Substitutions in a minibinder against a cupin

Target, a cupin from Neomicrococcus (possibly one domain of the protein): MTKQSQEQVDRYIALMERQTSEGPTKHAVHELVRDGQLSQLLVYLAEGGQLSDHPKPPAAALQVLRGTITVAWTGENGVAQQEEIATGDLFVLPNAVHNVSPLGGAACFLLTRVVA

Starting binder, 72 residues: MSRRERIRARMVRKLRTDADFRRGMEKVRENPKLFEYLAMDLTEEFHAIERGVSKEELREIAREAIREVLAE

Computed backbone of the complex, before any changes:
């Protein structure tokens, strides 16, 4: 079965919250979907955590499931850019090196990517 | 350079430069029981990136990378 129920997703989020509260890092990543080139990751950021992604996938977008995040990157002209993405919002990631951090508390988002 | 060597180098770089993984390394130095938890964190992140490499193999590479940085 390929369905991931909301209860399963909520359980993964709770586990990642515990992982970040008890473990050595303040972020957690869990891949929910790996289907050919389609990848979907659940990403949890505890307060003070950060996700840096130096390799760039060909295409990626995220939807915030809990809390708010800031995505920061360098634009084509070298100018710093950022966006605040709130719960429910969708954001297409730039084809650039970017950082993701929580704003005002812990956050969780679903990252959808095309992978090689 | 082999794919395995490239992955290991990326993991080492992540452990040295990413603020959260650097903090993770400090916690492992203070509490060695967290070694396998840090290896798991690194494995999950790289498994999301590296197609065609098993979690078991990534876990071994993660352990090697953490040991290298610990020996620093």
């Amino acid at each position: 079965m390929t369905k991931q129920s909301q209860e399963q997703v909520d359980r993964y989020i709770a586990l990642m919250e515990r992982q970040t509260s008890e473990g050595p890092t303040k972020h957690a990543v869990h891949e929910l979907v790996r289907d050919g080139q389609l990848s979907q990751l659940l990403v949890y950021l505890a307060e003070g955590g950060q996700l840096s992604d130096h390799p760039k996938p060909p295409a990626a977008a995220l939807q915030v499931l809990r809390g708010t995040i800031t995505v920061a990157w360098t634009g084509e002209n070298g100018v710093a850019q950022q966006e605040e993405i709130a719960t429910g919002d969708l954001f297409v990631l730039p084809n650039a090196v970017h950082n993701v951090s929580p704003l005002g508390g812990a956050a969780c988002f679903l990252l959808t990517r095309v992978v090689a | 350079m082999s794919r395995r060597e490239r992955i290991r180098a990326r993991m080492v770089r992540k452990l040295r430069t990413d603020a959260d993984f650097r903090r993770g390394m400090e916690k492992v130095r203070e509490n060695p029981k967290l070694f396998e938890y840090l290896a798991m964190d690194l494995t999950e992140e790289f498994h999301a990136i590296e197609r065609g490499v098993s979690k078991e193999e990534l876990r071994e590479i993660a352990r090697e990378a953490i040991r290298e940085v610990l020996a620093e």

All structures and binding outcomes here were computed, with no affinity measurements to back them.

Mutant 1. M40I replaced a methionine in binder helix 3 that had no steady contact with the target. Computed binding was essentially unchanged. The isoleucine made no lasting contact either, and the starting design remained the parent.

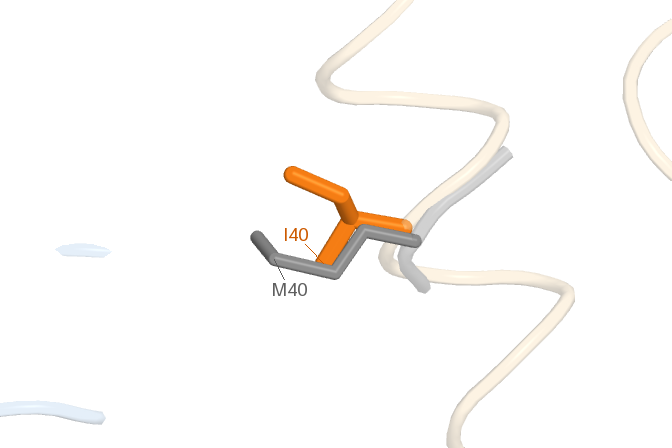
M40I, with no target residue near enough to draw; close-ups show the old side chain in gray, the new in orange and target residues in blue. Only one of the repeated predictions is pictured each time, with dashes for its possible hydrogen bonds; a bond that most other predictions lack is treated as absent in the text.

Mutant 2. F21S, K27L and H47I were made together. F21 had rested against target T25 and H27, K27 against target P24, and the H47 backbone had hydrogen-bonded to target R34. The mutant was predicted to bind much more weakly and was dropped. It could not be placed reliably on the target. Losing the aromatic ring at 21 may have mattered, but the substitutions were not separated.

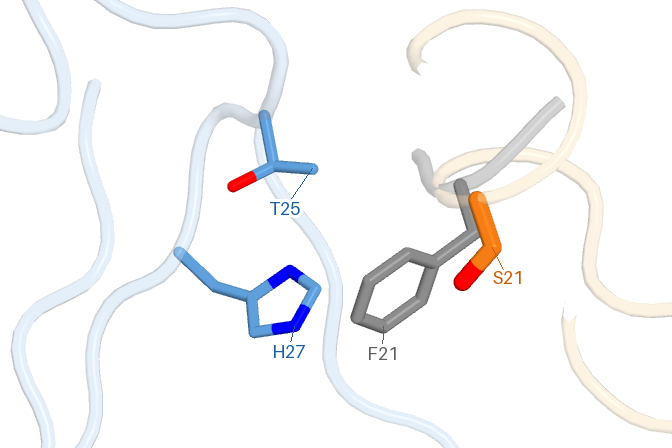
F21S with target T25 and H27.

Mutant 3. L34N and D41N both fell in helix 3, where L34 had grazed target E22 and P24, and D41 had hydrogen-bonded to target Q19 and T25. Computed binding went down, and the parent stayed. N41 kept those bonds and N34 still brushed P24, so the contacts explained little. Removing the charge at 41 or the hydrophobic side chain at 34 could have been responsible.

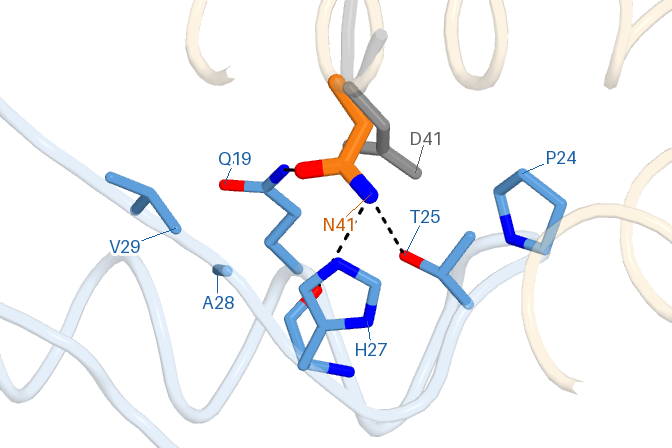
D41N with target Q19, P24, T25 and H27.

Mutant 4. G24L added a side chain in helix 2, where the glycine had only just reached target P24. This mutant scored far below the parent in predicted binding and was discarded. No dependable binding pose emerged, suggesting that leucine did not fit the space beside P24.

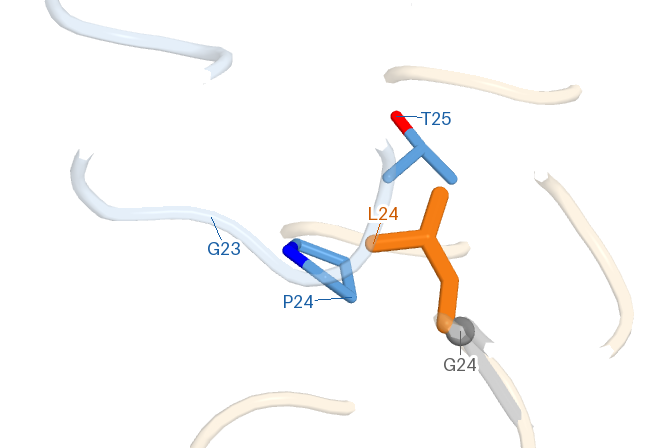
G24L laid onto the parent's pose, with target G23, P24 and T25.

Mutant 5. K14H, H47N and R51Y were combined. K14 had brushed target S52, and the H47 backbone had bonded to target R34. R51 had lain against target V115 and bonded to the target G36 backbone, close to the like charge of R34. Predicted binding held about level, and the parent was kept. Y51 lay against target R34 and V115 and hydrogen-bonded to target R113, while N47 only grazed target E31 and H14 had no steady partner. Gains and losses may have cancelled.

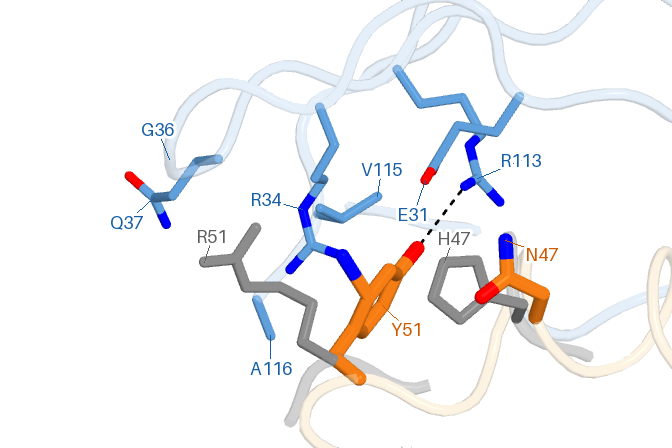
R51Y and H47N with target E31, R34, R113 and V115.

Mutant 6. F21V, Y37I and E45S shortened three interface side chains. F21 had contacted target T25 and H27, Y37 had leaned on target P24, and E45 had hydrogen-bonded to target H27. The set was predicted to weaken binding and was not kept. The pose became uncertain, plausibly because smaller residues could not reach these partners.

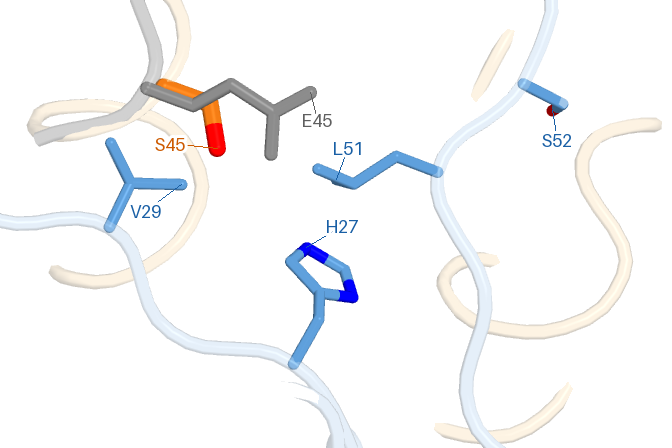
E45S with target H27, V29, L51 and S52.

Mutant 7. F21W and G24M enlarged neighbouring residues, F21 against target T25 and H27, and G24 at the edge of target P24. Computed binding fell steeply, leaving the parent in place. The complex had no trustworthy pose. Methionine may have crowded position 24 as leucine seemed to, although the tryptophan could also have contributed.

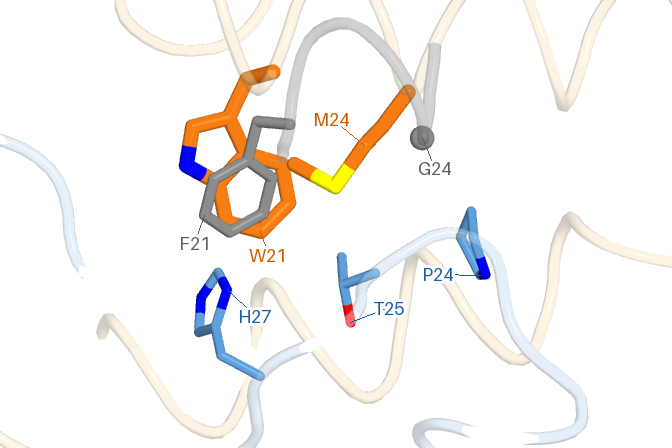
G24M and F21W with target P24, T25 and H27.

Mutant 8. H47Y changed a helix 3 residue that had engaged target R34 only through a backbone hydrogen bond. The mutant was predicted to bind more tightly and became the parent. Y47 kept that bond and also packed against R34, while binder R51 left target V115. An aromatic ring suits the long chain and flat, charged end of arginine, which probably accounted for the gain.

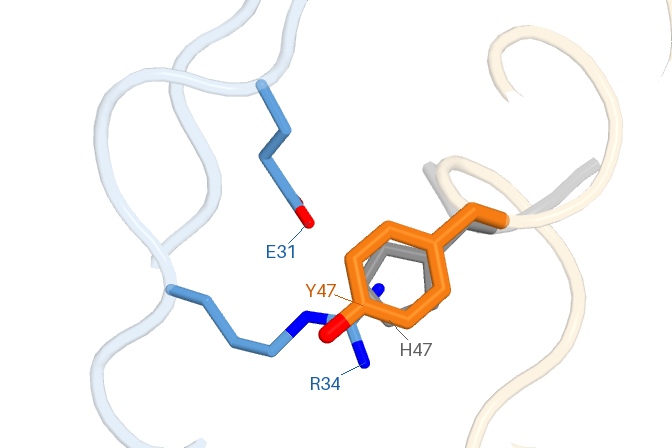
H47Y with target E31 and R34.

Mutant 9. R23Y, E44I and Y47E were introduced together. R23 had lain against the like-charged target K26, E44 had skimmed target V29 and H30, and Y47 had rested on target R34. Predicted binding dropped far below the parent's, and the set was rejected. No reliable pose was found. Glutamate at 47 gave up the ring and may have been repelled by target E31, but its share of the loss was unknown.

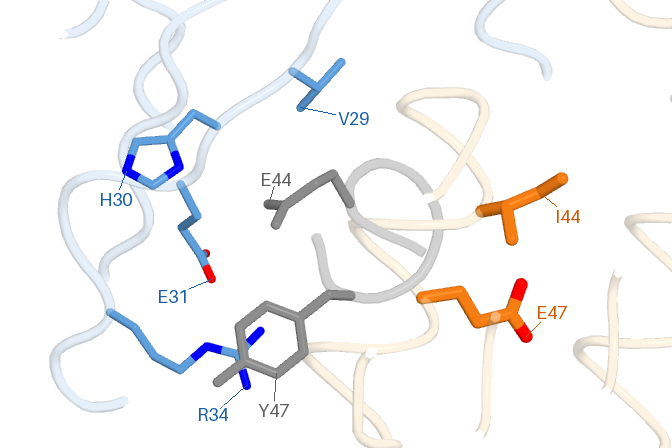
E44I and Y47E laid onto the parent's pose, with target V29, H30, E31 and R34.

Mutant 10. R51M removed a loop arginine that, in this parent, formed a salt bridge with target E31, hydrogen-bonded to target S39 and lay against R34, near the positive target R113. It was predicted to weaken binding greatly and was discarded. M51 rested on target R34 and V115, but the polar bonds disappeared, as did Y47's contacts with R34. A new bond from binder K14 to the target S52 backbone did not compensate. The salt bridge probably mattered here; the parent of mutant 5 had lacked it, which may explain the tolerance of tyrosine there.

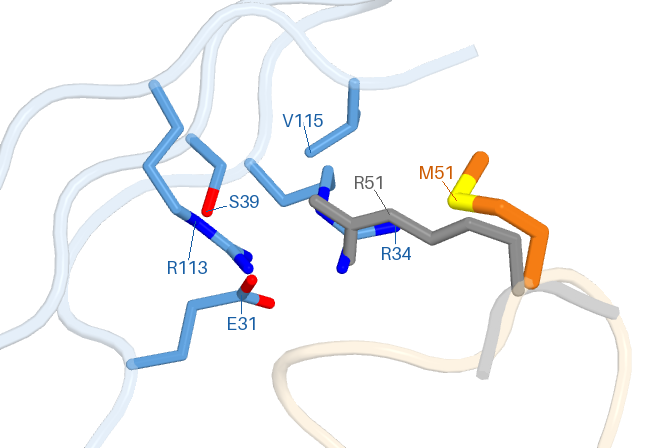
R51M with target E31, R34, S39, R113 and V115.

Mutant 11. Y47P replaced the tyrosine that packed on and bonded to target R34. Computed binding went down sharply, and the parent stood. P47 scarcely reached R34, and binder R51 lost its salt bridge to target E31, though new bonds formed to the target backbone at S52 and A116. Proline lacks a backbone NH and probably distorted this end of helix 3, besides removing the aromatic packing.

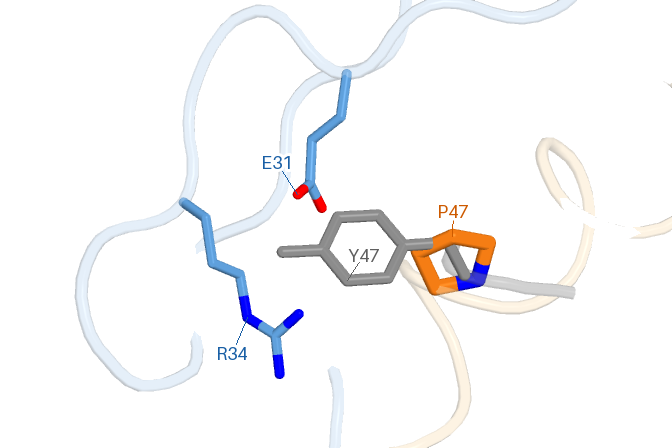
Y47P with target E31 and R34.

Mutant 12. L38Q, M40I and I49V all lay in helix 3. L38 had contacted target P24, M40 now touched target Q19, and I49 had grazed target R113. The mutant scored far lower for predicted binding and was set aside. Q38 still met P24 and I40 loosened from Q19, while the bonds from binder D20 to target H27's backbone and from Y47's backbone to target R34 were lost. With M40I neutral earlier, a polar glutamine against the nonpolar proline was a plausible but unproven cause.

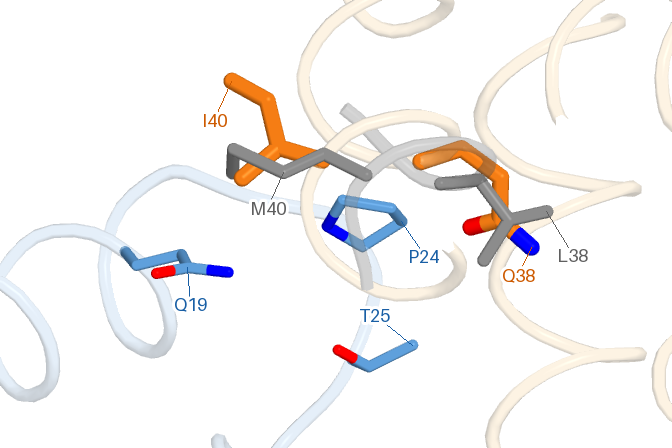
L38Q and M40I with target Q19, P24 and T25.

Mutant 13. G24V, E30A and M40I were combined. G24 had just reached target P24, E30 had no steady partner, and M40 had rested on target Q19. Computed binding went up, and all three were carried forward. V24 packed against target P24 and T25, I40 stayed on Q19, and A30 made no steady contact. Binder K27, V28 and L34 gained contacts around target G23 and P24, while D20 withdrew from target T25 and K26. Compact valine may have filled a space too tight for leucine or methionine, though it was never tested alone.

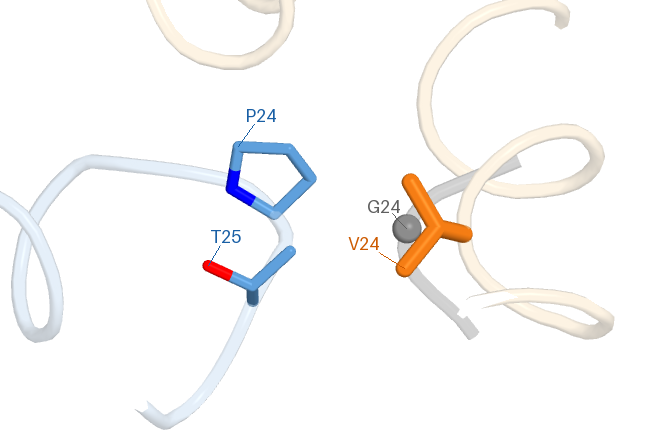
G24V with target P24 and T25.

Mutant 14. D41Q, E44M and R59V were made together. D41 had hydrogen-bonded to target Q19 and T25, and E44 to target H30; R59 in helix 4 had no steady contact. The mutant was predicted to bind far more weakly and was not retained. Its placement was unreliable. Methionine is a poor hydrogen-bond partner, and the longer glutamine may have misaligned the bonds at 41.

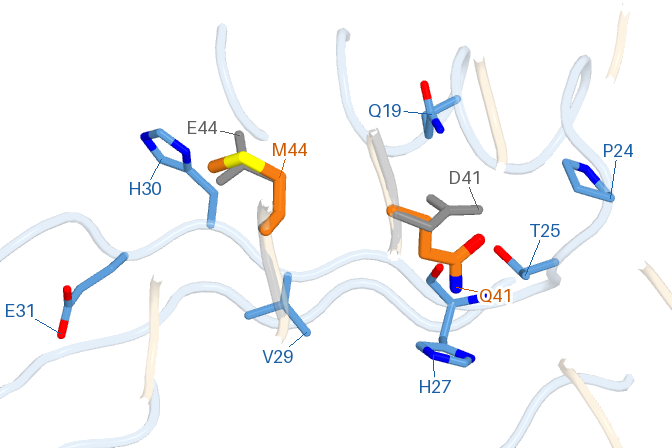
D41Q and E44M laid onto the parent's pose, with target Q19, T25, H27 and H30.

Mutant 15. R16K in helix 1 and A19P in the following loop altered residues with no steady target contact. The pair was predicted to strengthen binding, giving a new parent. P19 brushed target S52, K16 stayed clear, and binder V24 lost touch with target T25. These contacts did not explain the gain, though proline may have stiffened the loop.

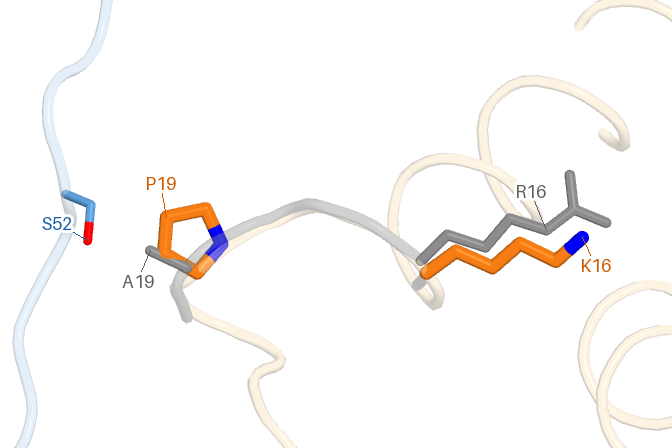
A19P and R16K with target S52.

Mutant 16. K27E and I49M were paired. K27 had lain against target P24 and hydrogen-bonded to its backbone, whereas I49 had no steady partner. Computed binding fell a long way, so the parent was retained. No credible pose remained. Glutamate cannot donate a bond to a backbone carbonyl as lysine can, a likely cost, though I49M was not excluded.

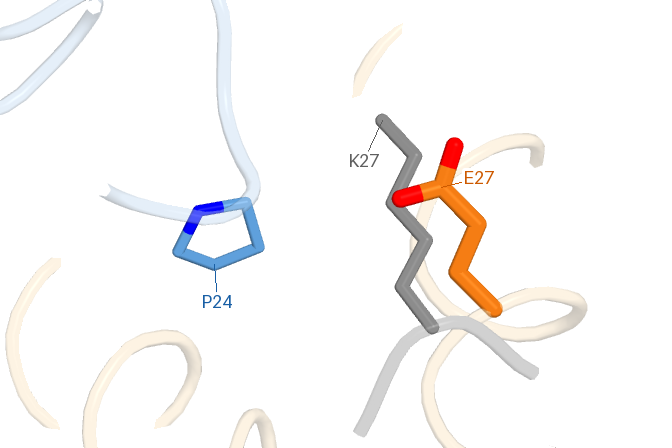
K27E with target P24.

Mutant 17. Y47R and E50Q changed residues whose backbones both bonded to target R34, with Y47 also packing against it. The mutant scored well below the parent, a large predicted loss, and was dropped. The binder could not be positioned with confidence. Adding a positive charge and removing a negative one probably disfavored the approach to R34.

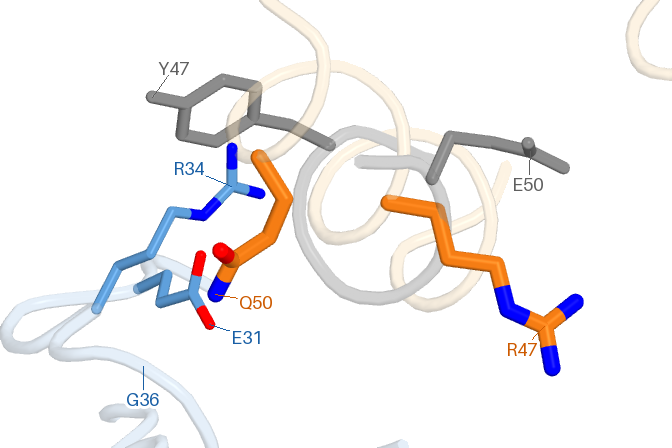
Y47R and E50Q laid onto the parent's pose, with target E31, R34 and G36.

Mutant 18. R3Q, R23G and M25V replaced residues that had no steady target contact in this parent. Predicted binding rose, and the substitutions were kept. None of the new residues made a lasting contact, but binder V24 regained target T25. The effect was presumably indirect, perhaps through local shape or reduced positive charge.

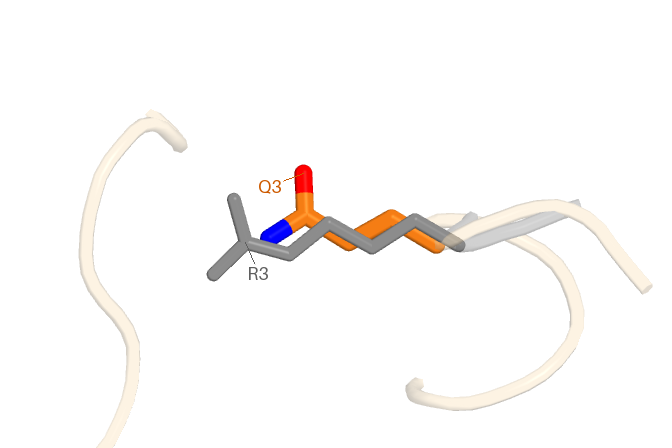
R3Q, with no target residue near enough to draw.

Mutant 18 was the best design overall, predicted to bind far more tightly than the start and with a confidently modelled interface. It carried R3Q, R16K, A19P, R23G, G24V, M25V, E30A, M40I and H47Y.

Final binder: MSQRERIRARMVRKLKTDPDFRGVVEKVRANPKLFEYLAIDLTEEFYAIERGVSKEELREIAREAIREVLAE

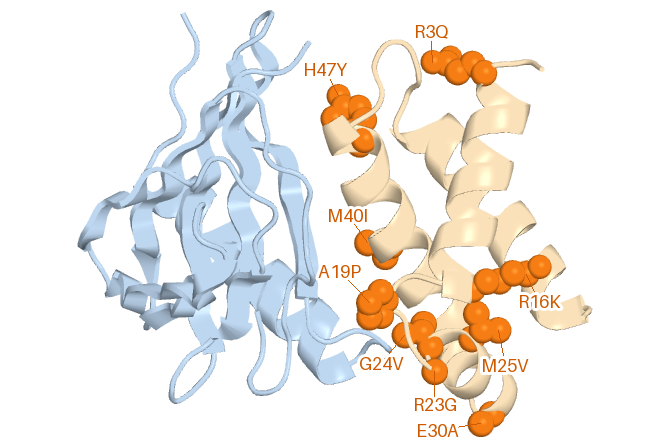
The final complex, with the target pale blue, the binder pale orange and side chains that differ from the start as orange spheres.

The predictions favored close, largely nonpolar packing around target G23, P24, T25 and H27, supplied by binder F21, V24, L34 and L38, with K27 bonding to the P24 backbone. Along helix 3 they favored hydrogen-bonding side chains: D41 for target Q19 and T25, E44 for H30, E45 for H27 and Y37 for E22. Binder I40 on target Q19, A48 on target L41, and P19 and D20 at target S52 completed this surface. Much of the support for these positions came from combined substitutions or the modelled structure alone.

The clearest preferences lay at target R34 and E31, where the predictions favored an aromatic tyrosine at binder 47 and a salt-bridging arginine at 51. They disfavored leucine at 24, proline at 47 and methionine at 51. Less certainly, they argued against charged residues at 47, polar residues at 34 or 38, charge reversal at 27, and replacing F21 or the acidic residues at 41, 44 and 45.